# Reshaping a minibinder against a YbaK domain

The starting design was a 66-residue minibinder that lay against its target with two helices and an N-terminal loop. The target was a YbaK/aminoacyl-tRNA synthetase-associated domain-containing protein from a Candidatus Uhrbacteria bacterium.

Target: MPSVPVFDRIKDLLNTVGVQYDLKEHAPVFTSQAAADARGAKLEQGAKSLVLHVDKERYILAVISATKQADFHKLRDHLGVRKVRLATPEEVLKVTGCTIGSVPPFGNLLNLPTYVDPSLAMNEIIAFNPGSHTHSILMTYEDYADLVGPEVVAFAK

Starting design: MEFLKSDYIPEKLLERLVERFKEAGASEEEVKKLIEKVKSNQGKMVNSLSEIIKAIKELKRVKDKQ

Structure prediction before any mutation:
């Protein structure tokens, strides 16, 4: 069947469950600081979603605060796999239907196992691009965690 | 490692959706059927979530026709 854009699926999910969230429209943003400014949010509240290739044809979603960098060796060791690398832009599009920088932290909607670093999980409110470079959603981390079921793993440098 | 289980509906999400289903007027039998359908799909997120949301919306549509 035709895929529904993930942005619409996120809104549908949030509305059906009755989650409180803010949806903001803004000019396209391409850096974490510009996104924070456009959202009126702190940089650390911004979720950076990384699509990672782990083995063979398997991918995961690693989510971390925009203030941190991922240590792929920590994820490799946690997962018990041989190698972890960033997915290429082509792989990201194929796997998620999203372009780089617009991938939402909703791995369950993308069929990706989701791992969240404490740097994001410690925030009461998180902010992210929901499959669009011109939109942001702000919601509680608690609601996000309930909806997505991520595993919390320390993988920041 | 269980990282491939991302295609299962999170338990807390299922619980919240079932509550919305009940609030929309679902009977105990309708709730049981929904849960059985989720189990028959092996909890696959895409199919299970779509079916649950559709069921909730349909119940609300029927109630709104009063």
């Amino acid at each position: 069947m035709p895929s529904v854009p993930v942005f619409d699926r996120i809104k549908d999910l949030l509305n059906t469950v009755g989650v409180q969230y803010d949806l903001k429209e803004h000019a396209p943003v391409f850096t974490s600081q510009a996104a924070a400014d456009a959202r009126g949010a702190k940089l650390e509240q911004g979720a950076k979603s990384l699509v990672l290739h782990v083995d063979k044809e398997r991918y995961i979603l690693a989510v971390i605060s925009a203030t941190k960098q991922a240590d792929f060796h920590k994820l490799r060791d946690h997962l018990g796999v041989r190698k972890v690398r960033l997915a290429t832009p082509e792989e990201v599009l194929k796997v998620t239907g999203c372009t780089i920088g617009s991938v939402p932290p909703f791995g369950n909607l993308l069929n990706l196992p989701t791992y969240v670093d404490p740097s994001l999980a410690m925030n009461e409110i998180i902010a992210f691009n929901p499959g669009s470079h011109t939109h942001s959603i702000l919601m509680t981390y608690e609601d996000y965690a309930d909806l997505v079921g991520p595993e919390v793993v320390a993988f920041a440098k | 490692m269980e990282f491939l289980k991302s295609d299962y509906i999170p338990e807390k999400l299922l619980e919240r959706l079932v509550e919305r289903f009940k609030e929309a007027g679902a009977s105990e039998e309708e709730v049981k059927k929904l849960i059985e359908k989720v189990k028959s799909n092996q909890g696959k997120m895409v199919n299970s979530l779509s079916e649950i949301i559709k069921a909730i919306k349909e119940l609300k549509r029927v109630k709104d026709k009063q």

The binder's loop rested on target V54, R58, L79 and P113. Its helix 1 ran past target V17, D143, D146 and L147, while helix 3 reached target D12, L13, T16, N108 and N111.

All structures and binding outcomes here were predicted, and none was measured. Each mutant was built from and compared with the baseline, the best design up to that point.

## F3→W, K12→S, L13→I and L17→N

Binder F3 lay on target V54, R58, L79 and P113. In helix 1, K12 touched target D146, L13 packed on target L147 and made a backbone hydrogen bond with D146, and L17 met target V17.

The mutant scored far below the baseline and could not be docked with confidence. Losing helix 1 packing may have mattered, but no single replacement could be blamed.

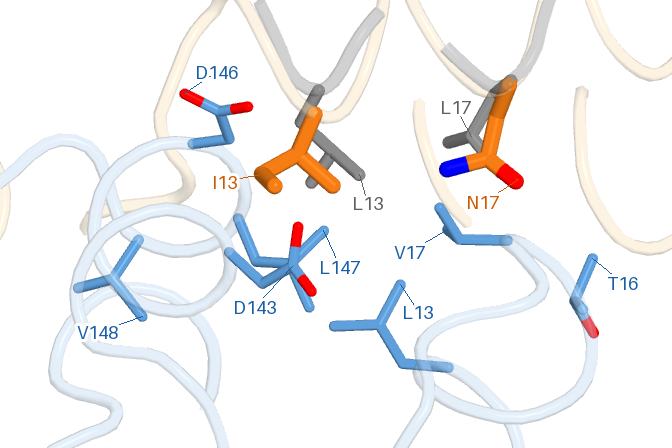
L13→I and L17→N overlaid on the baseline pose near target V17, D146 and L147, with old side chains gray, new ones orange and target residues blue. Throughout, dashed lines are the polar contacts of just the one model drawn; the description keeps to bonds found in a majority of the models.

## M1→L, L4→I, L49→E and K57→R

Binder M1 grazed target H78 and L79, L4 grazed R58 and P113, and L49 brushed target L13 and L109. K57, in helix 3, formed a salt bridge with target D12.

The modelled interface deteriorated. I4 packed on target R58 and P113, and L1 brushed R58, but E49 and R57 held no lasting contact. Binder K60 took over the salt bridge, while L17 and I53 lost their packing. A carboxylate beside the target's leucines was plausibly a poor match.

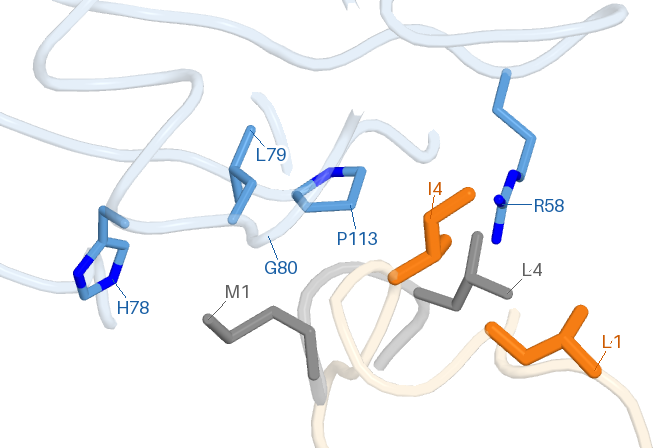
L4→I and M1→L near target R58, L79 and P113.

## M1→N and V46→A

Binder M1 had only a glancing contact, while V46 in helix 3 packed on target N111.

This mutant scored level with the baseline and was not kept. N1 made no steady contact, and A46 packed on target L109 with a backbone hydrogen bond to N111. Binder L49 and I53 gained packing, but binder L13 lost its hydrogen bond to target D146, so gains and losses may have cancelled.

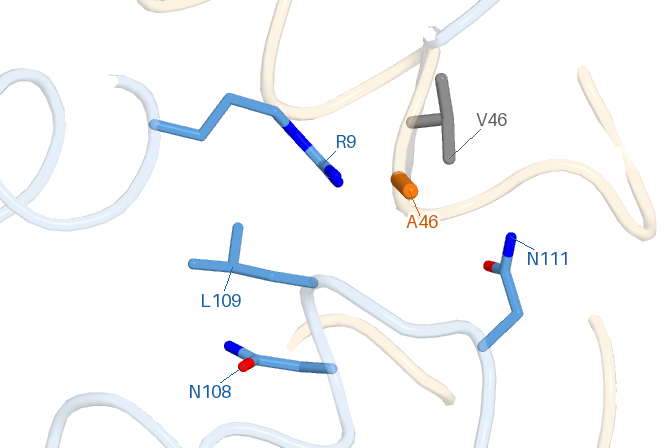
V46→A beside target N108, L109 and N111.

## R16→F and L49→M

Binder R16 packed on target V17 and formed salt bridges with D143 and D146. L49 sat at the fringe of target L13 and L109.

The pair was computed to be strongly unfavorable, leaving no reliable pose. Phenylalanine cannot pair with carboxylates, which made R16→F the likelier cause, although it was not tested alone.

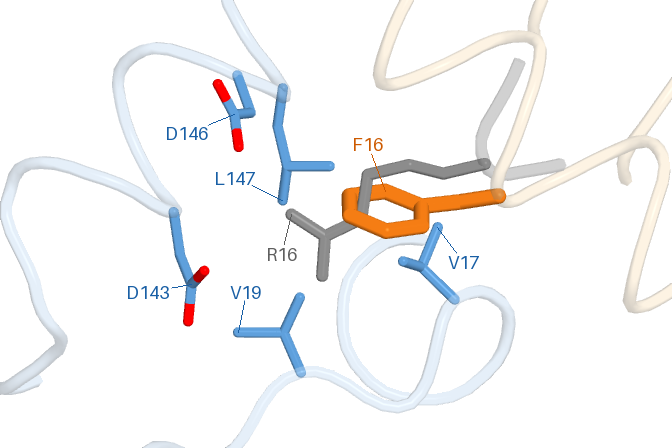
R16→F near target V17, D143 and D146.

## L13→I, R16→K, L17→Q and K57→R

Binder L13, R16 and L17 covered target L147, the D143/D146 pair and V17, and K57 paired with target D12.

Although every charge was preserved, the mutant scored far below the baseline, with no convincing placement. Shape may have counted too: lysine lacks arginine's broad hydrogen-bonding group, and isoleucine branches closer to the backbone than leucine.

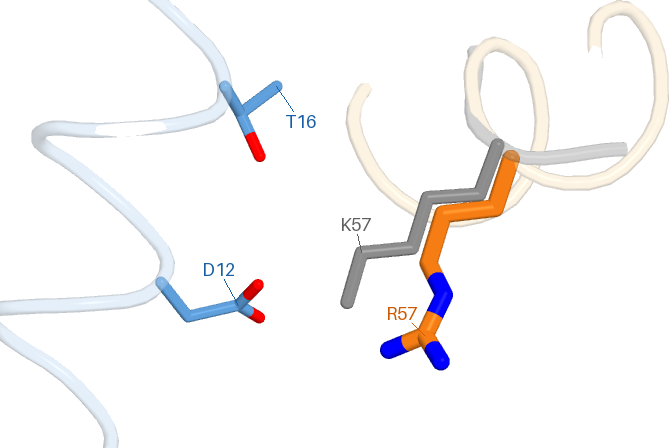
K57→R overlaid on the baseline pose beside target D12 and T16.

## M1→E and L13→G

Binder M1 skimmed target H78 and L79. Binder L13 used its side chain against target L147 and its backbone against D146.

The modelled interface deteriorated sharply, and the pose shifted. E1 brushed target R58. G13 kept the backbone hydrogen bond but no longer packed on target L147, which binder P10 now touched, and R20 lost its hydrogen bond to target V17. The leucine side chain probably helped seat helix 1, and glycine also tends to destabilize helices.

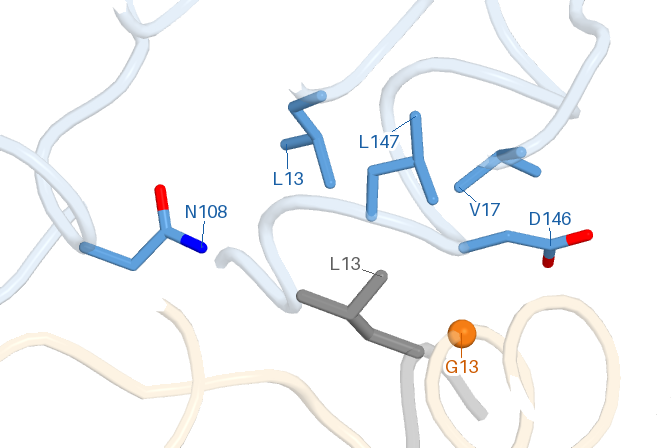
L13→G near target D146 and L147.

## L4→F, S48→T, S50→A and A55→I

Binder L4 only skimmed target R58 and P113. The other three residues, all in helix 3, had no steady contact with the target.

The mutant scored above the baseline and replaced it, carrying all four replacements forward. F4 spread over target V54, R58, I60, L79 and P113, and binder V46 gained packing on target P2 and L109. An aromatic ring filling this largely hydrophobic patch was the likeliest explanation. T48, A50 and I55 stayed off the target but may have helped indirectly.

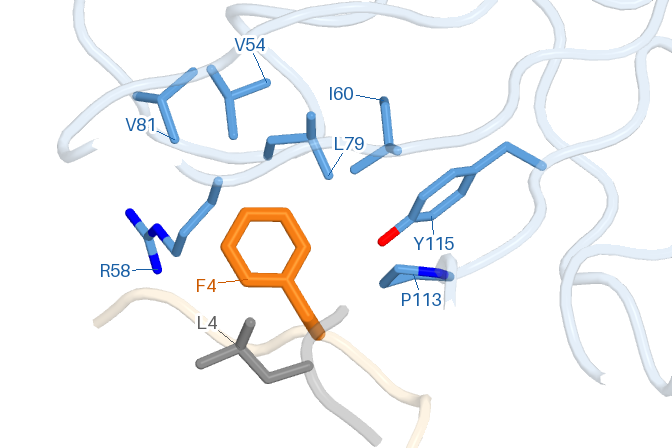
L4→F among target V54, R58, I60, L79 and P113.

## L49→W and K57→W

Binder L49 lightly touched target L13, N108 and L109, and K57 held its salt bridge with target D12.

The two tryptophans were computed to be unfavorable. W49 packed on target R9 and L109 and made a backbone hydrogen bond to N111, but the pose moved and binder M45 and V46 lost packing. W57 had no stable partner. The added bulk seemed to displace existing contacts, and the salt bridge was forfeited as well.

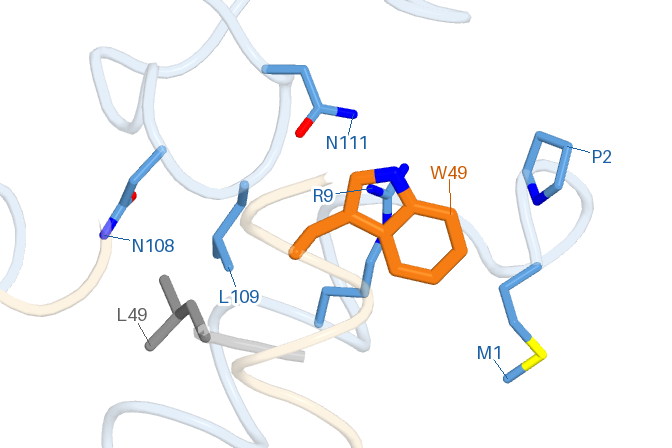
L49→W near target R9, L109 and N111, with the old binder overlaid on the new pose.

## E2→N, F4→L, K12→R and R20→D

Binder E2 had no steady contact, F4 covered the hydrophobic patch, and K12 touched target D146. R20 packed on target V17 and hydrogen-bonded to its backbone.

The result scored far below the baseline, and its position on the target was uncertain. Leucine at position 4 had been compatible with the starting pose, so that reversal seemed insufficient as an explanation. R20→D was a stronger suspect, since a short acidic side chain cannot donate arginine's hydrogen bond.

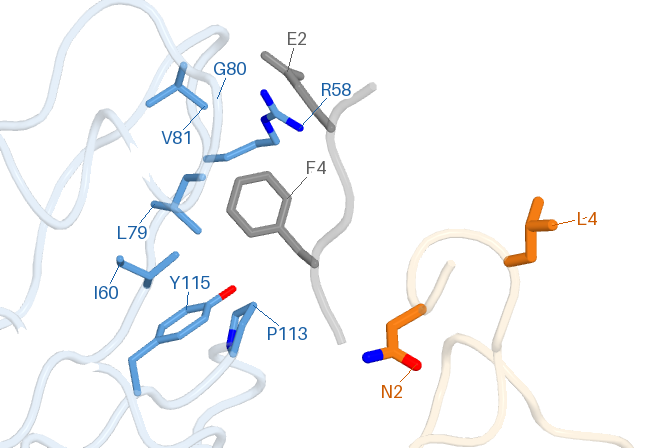
F4→L and E2→N overlaid on the baseline pose near target R58, I60 and L79.

## L13→I, R16→T, K44→R and V46→L

Binder L13 packed on target L13 and L147, and R16 bridged to target D143 and D146. Loop residue K44 grazed target N111, while V46 touched target P2, L109 and N111.

This combination was computed to be highly unfavorable, and no trustworthy pose emerged. Threonine would remove the salt bridges, and two β-branched residues might strain helix 1. The effects at positions 44 and 46 could not be separated out.

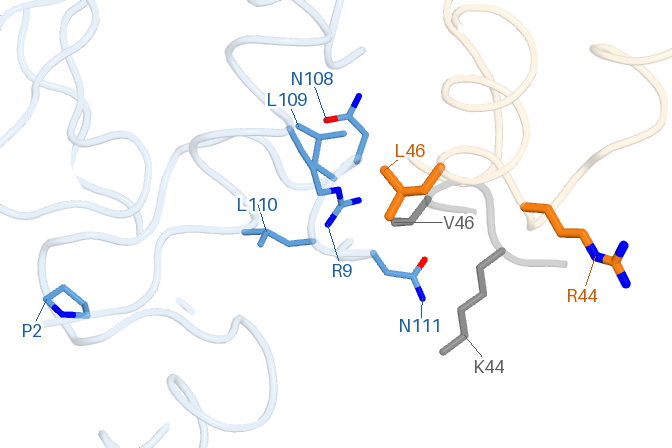
V46→L and K44→R near target P2, L109 and N111.

## S6→Y and P10→Y

In the binder's N-terminal loop, S6 rested on target P113, and P10 on target V148 and G149.

The modelled interface deteriorated severely, with no dependable pose remaining. The tyrosines may have been too large for these sites, and removing proline may have loosened the loop leading into helix 1.

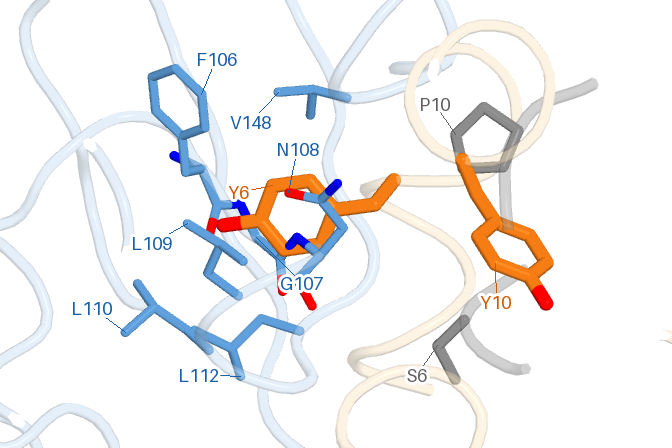
S6→Y and P10→Y overlaid on the baseline pose near target N108, L112 and V148.

## K5→D and V46→G

Binder K5 brushed target P113, and V46 packed on target P2, L109 and N111.

The mutant scored below the baseline. D5 made no lasting contact. G46 formed backbone hydrogen bonds with target N108 and N111 but lost the side-chain packing, and binder L13 lost touch with target L13. The new bonds may not have repaid the lost packing and glycine's flexibility.

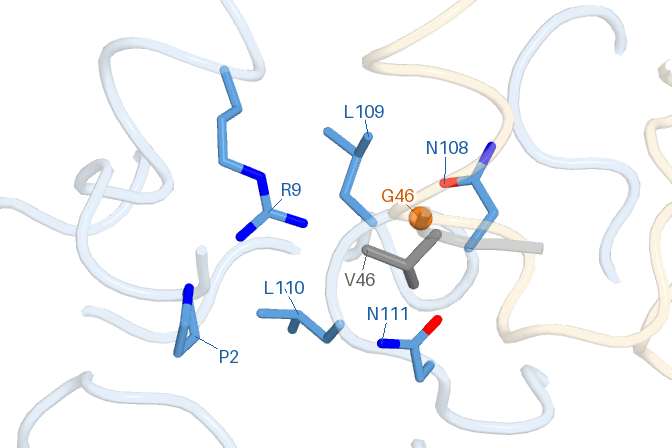
V46→G beside target N108, L109 and N111.

## L49→I and I56→V

In helix 3, L49 lay loosely against target L13, N108 and L109, and I56 packed on target T16.

These modest replacements were computed to be unfavorable. I49 packed on target N108 and L109, and V56 still touched T16, so the contacts did not explain the decline.

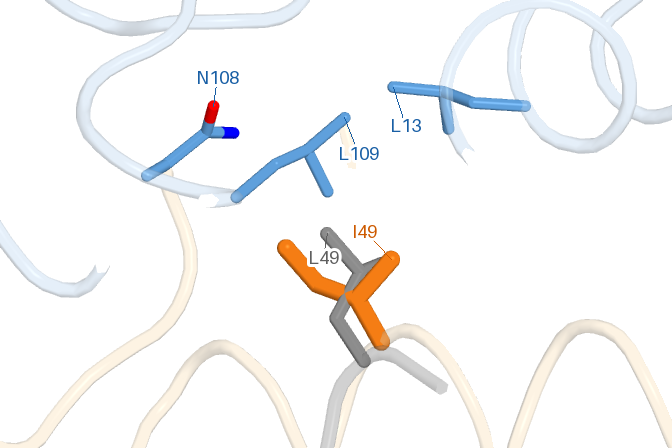
L49→I near target L13, N108 and L109.

## V46→A and K60→Q

Binder V46 sat against target P2, L109 and N111. K60, farther along helix 3, only grazed target T16.

The modelled interface improved, and this mutant became the baseline. A46 packed on target L109, both A46 and binder M45 made backbone hydrogen bonds to target N111, and L49 packed on target N108. Q60 hydrogen-bonded to the backbone of target T16. Alanine may have let the helix settle closer while glutamine secured its far end. V46→A had brought no net gain alongside M1→N, so the benefit may have depended on Q60 or the changed background.

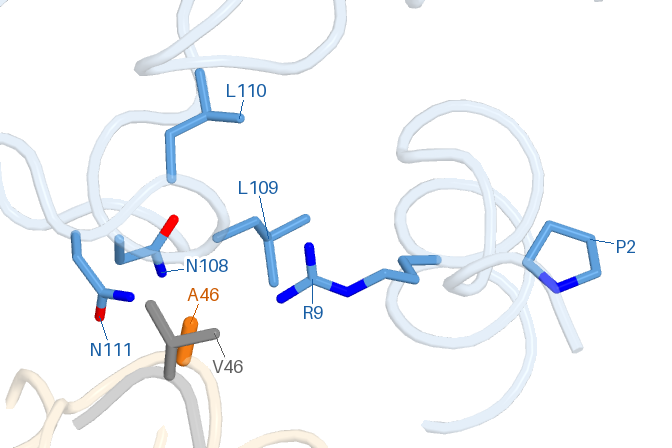
V46→A beside target P2, L109 and N111.

## P10→M, R16→Q, R20→E and I56→L

Binder P10 touched target V148 and G149, R16 paired with D143 and D146, R20 bonded to the V17 backbone, and I56 packed on T16.

The mutant scored far below the baseline and had no credible docked position. Removing both arginines and adding a negative charge near the target's aspartates probably undermined helix 1, though the other replacements may have contributed.

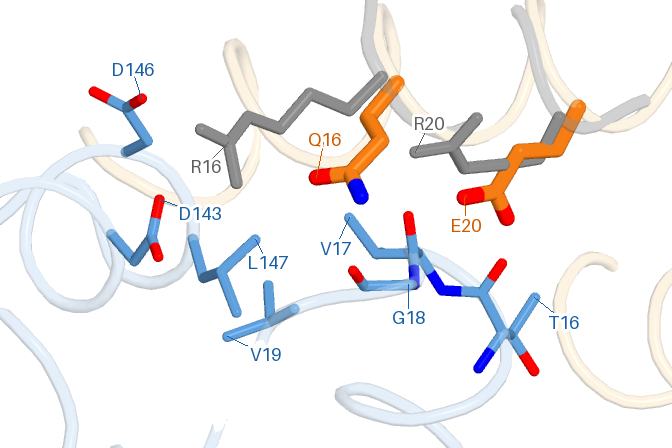
R16→Q and R20→E overlaid on the baseline pose near target V17, D143 and D146.

## I53→L and K54→S

Binder I53 packed on target D12, L13 and T16, while K54 had no steady contact.

The modelled interface was essentially unchanged in quality, and the baseline stayed. L53 kept target L13 and T16 but not D12, S54 stayed clear, and binder L49 traded target N108 for L109. Either aliphatic side chain seemed adequate at position 53.

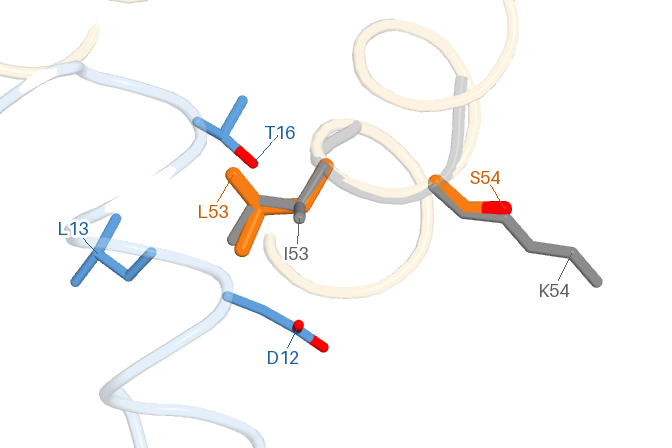
I53→L and K54→S near target D12, L13 and T16.

## The resulting design and what the target wants

The best design carried L4→F, V46→A, S48→T, S50→A, A55→I and K60→Q. It scored far above the start, with a confidently predicted interface.

Final design: MEFFKSDYIPEKLLERLVERFKEAGASEEEVKKLIEKVKSNQGKMANTLAEIIKIIKELQRVKDKQ

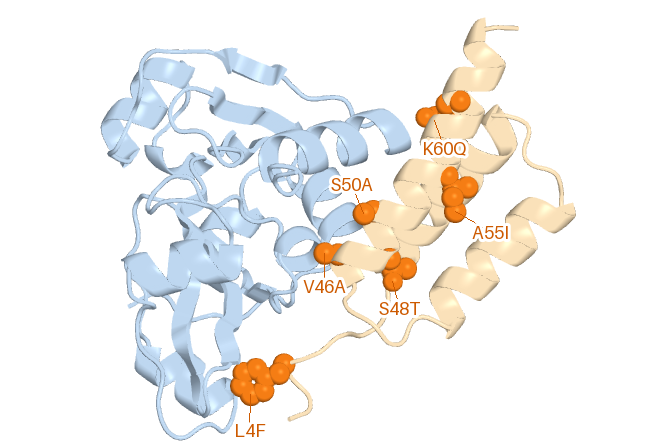
The final complex, with the target pale blue, the binder pale orange and side chains that differ from the start as orange spheres.

In the binder's loop, the predictions favored phenylalanine at position 4, against target R58, I60 and L79, and keeping the compact P10 against V148 and G149. In helix 1, they favored leucines at 13 and 17, against target L147 and V17, and basic residues at 12, 16 and 20. K12 and R16 paired with the target's aspartates, and R20 bonded to the V17 backbone. Every mutant altering L13, R16 or R20 scored far lower, though always with other replacements present.

In helix 3, the predictions favored alanine at 46, beside target L109 and N111, together with glutamine at 60 reaching the T16 backbone. They also supported keeping leucine at 49, isoleucine or leucine at 53, isoleucine at 56 and lysine at 57, opposite target D12. They argued against glycine at helical contacts, acidic residues at 20 or 49, and large aromatic rings at 6, 10, 16, 49 or 57.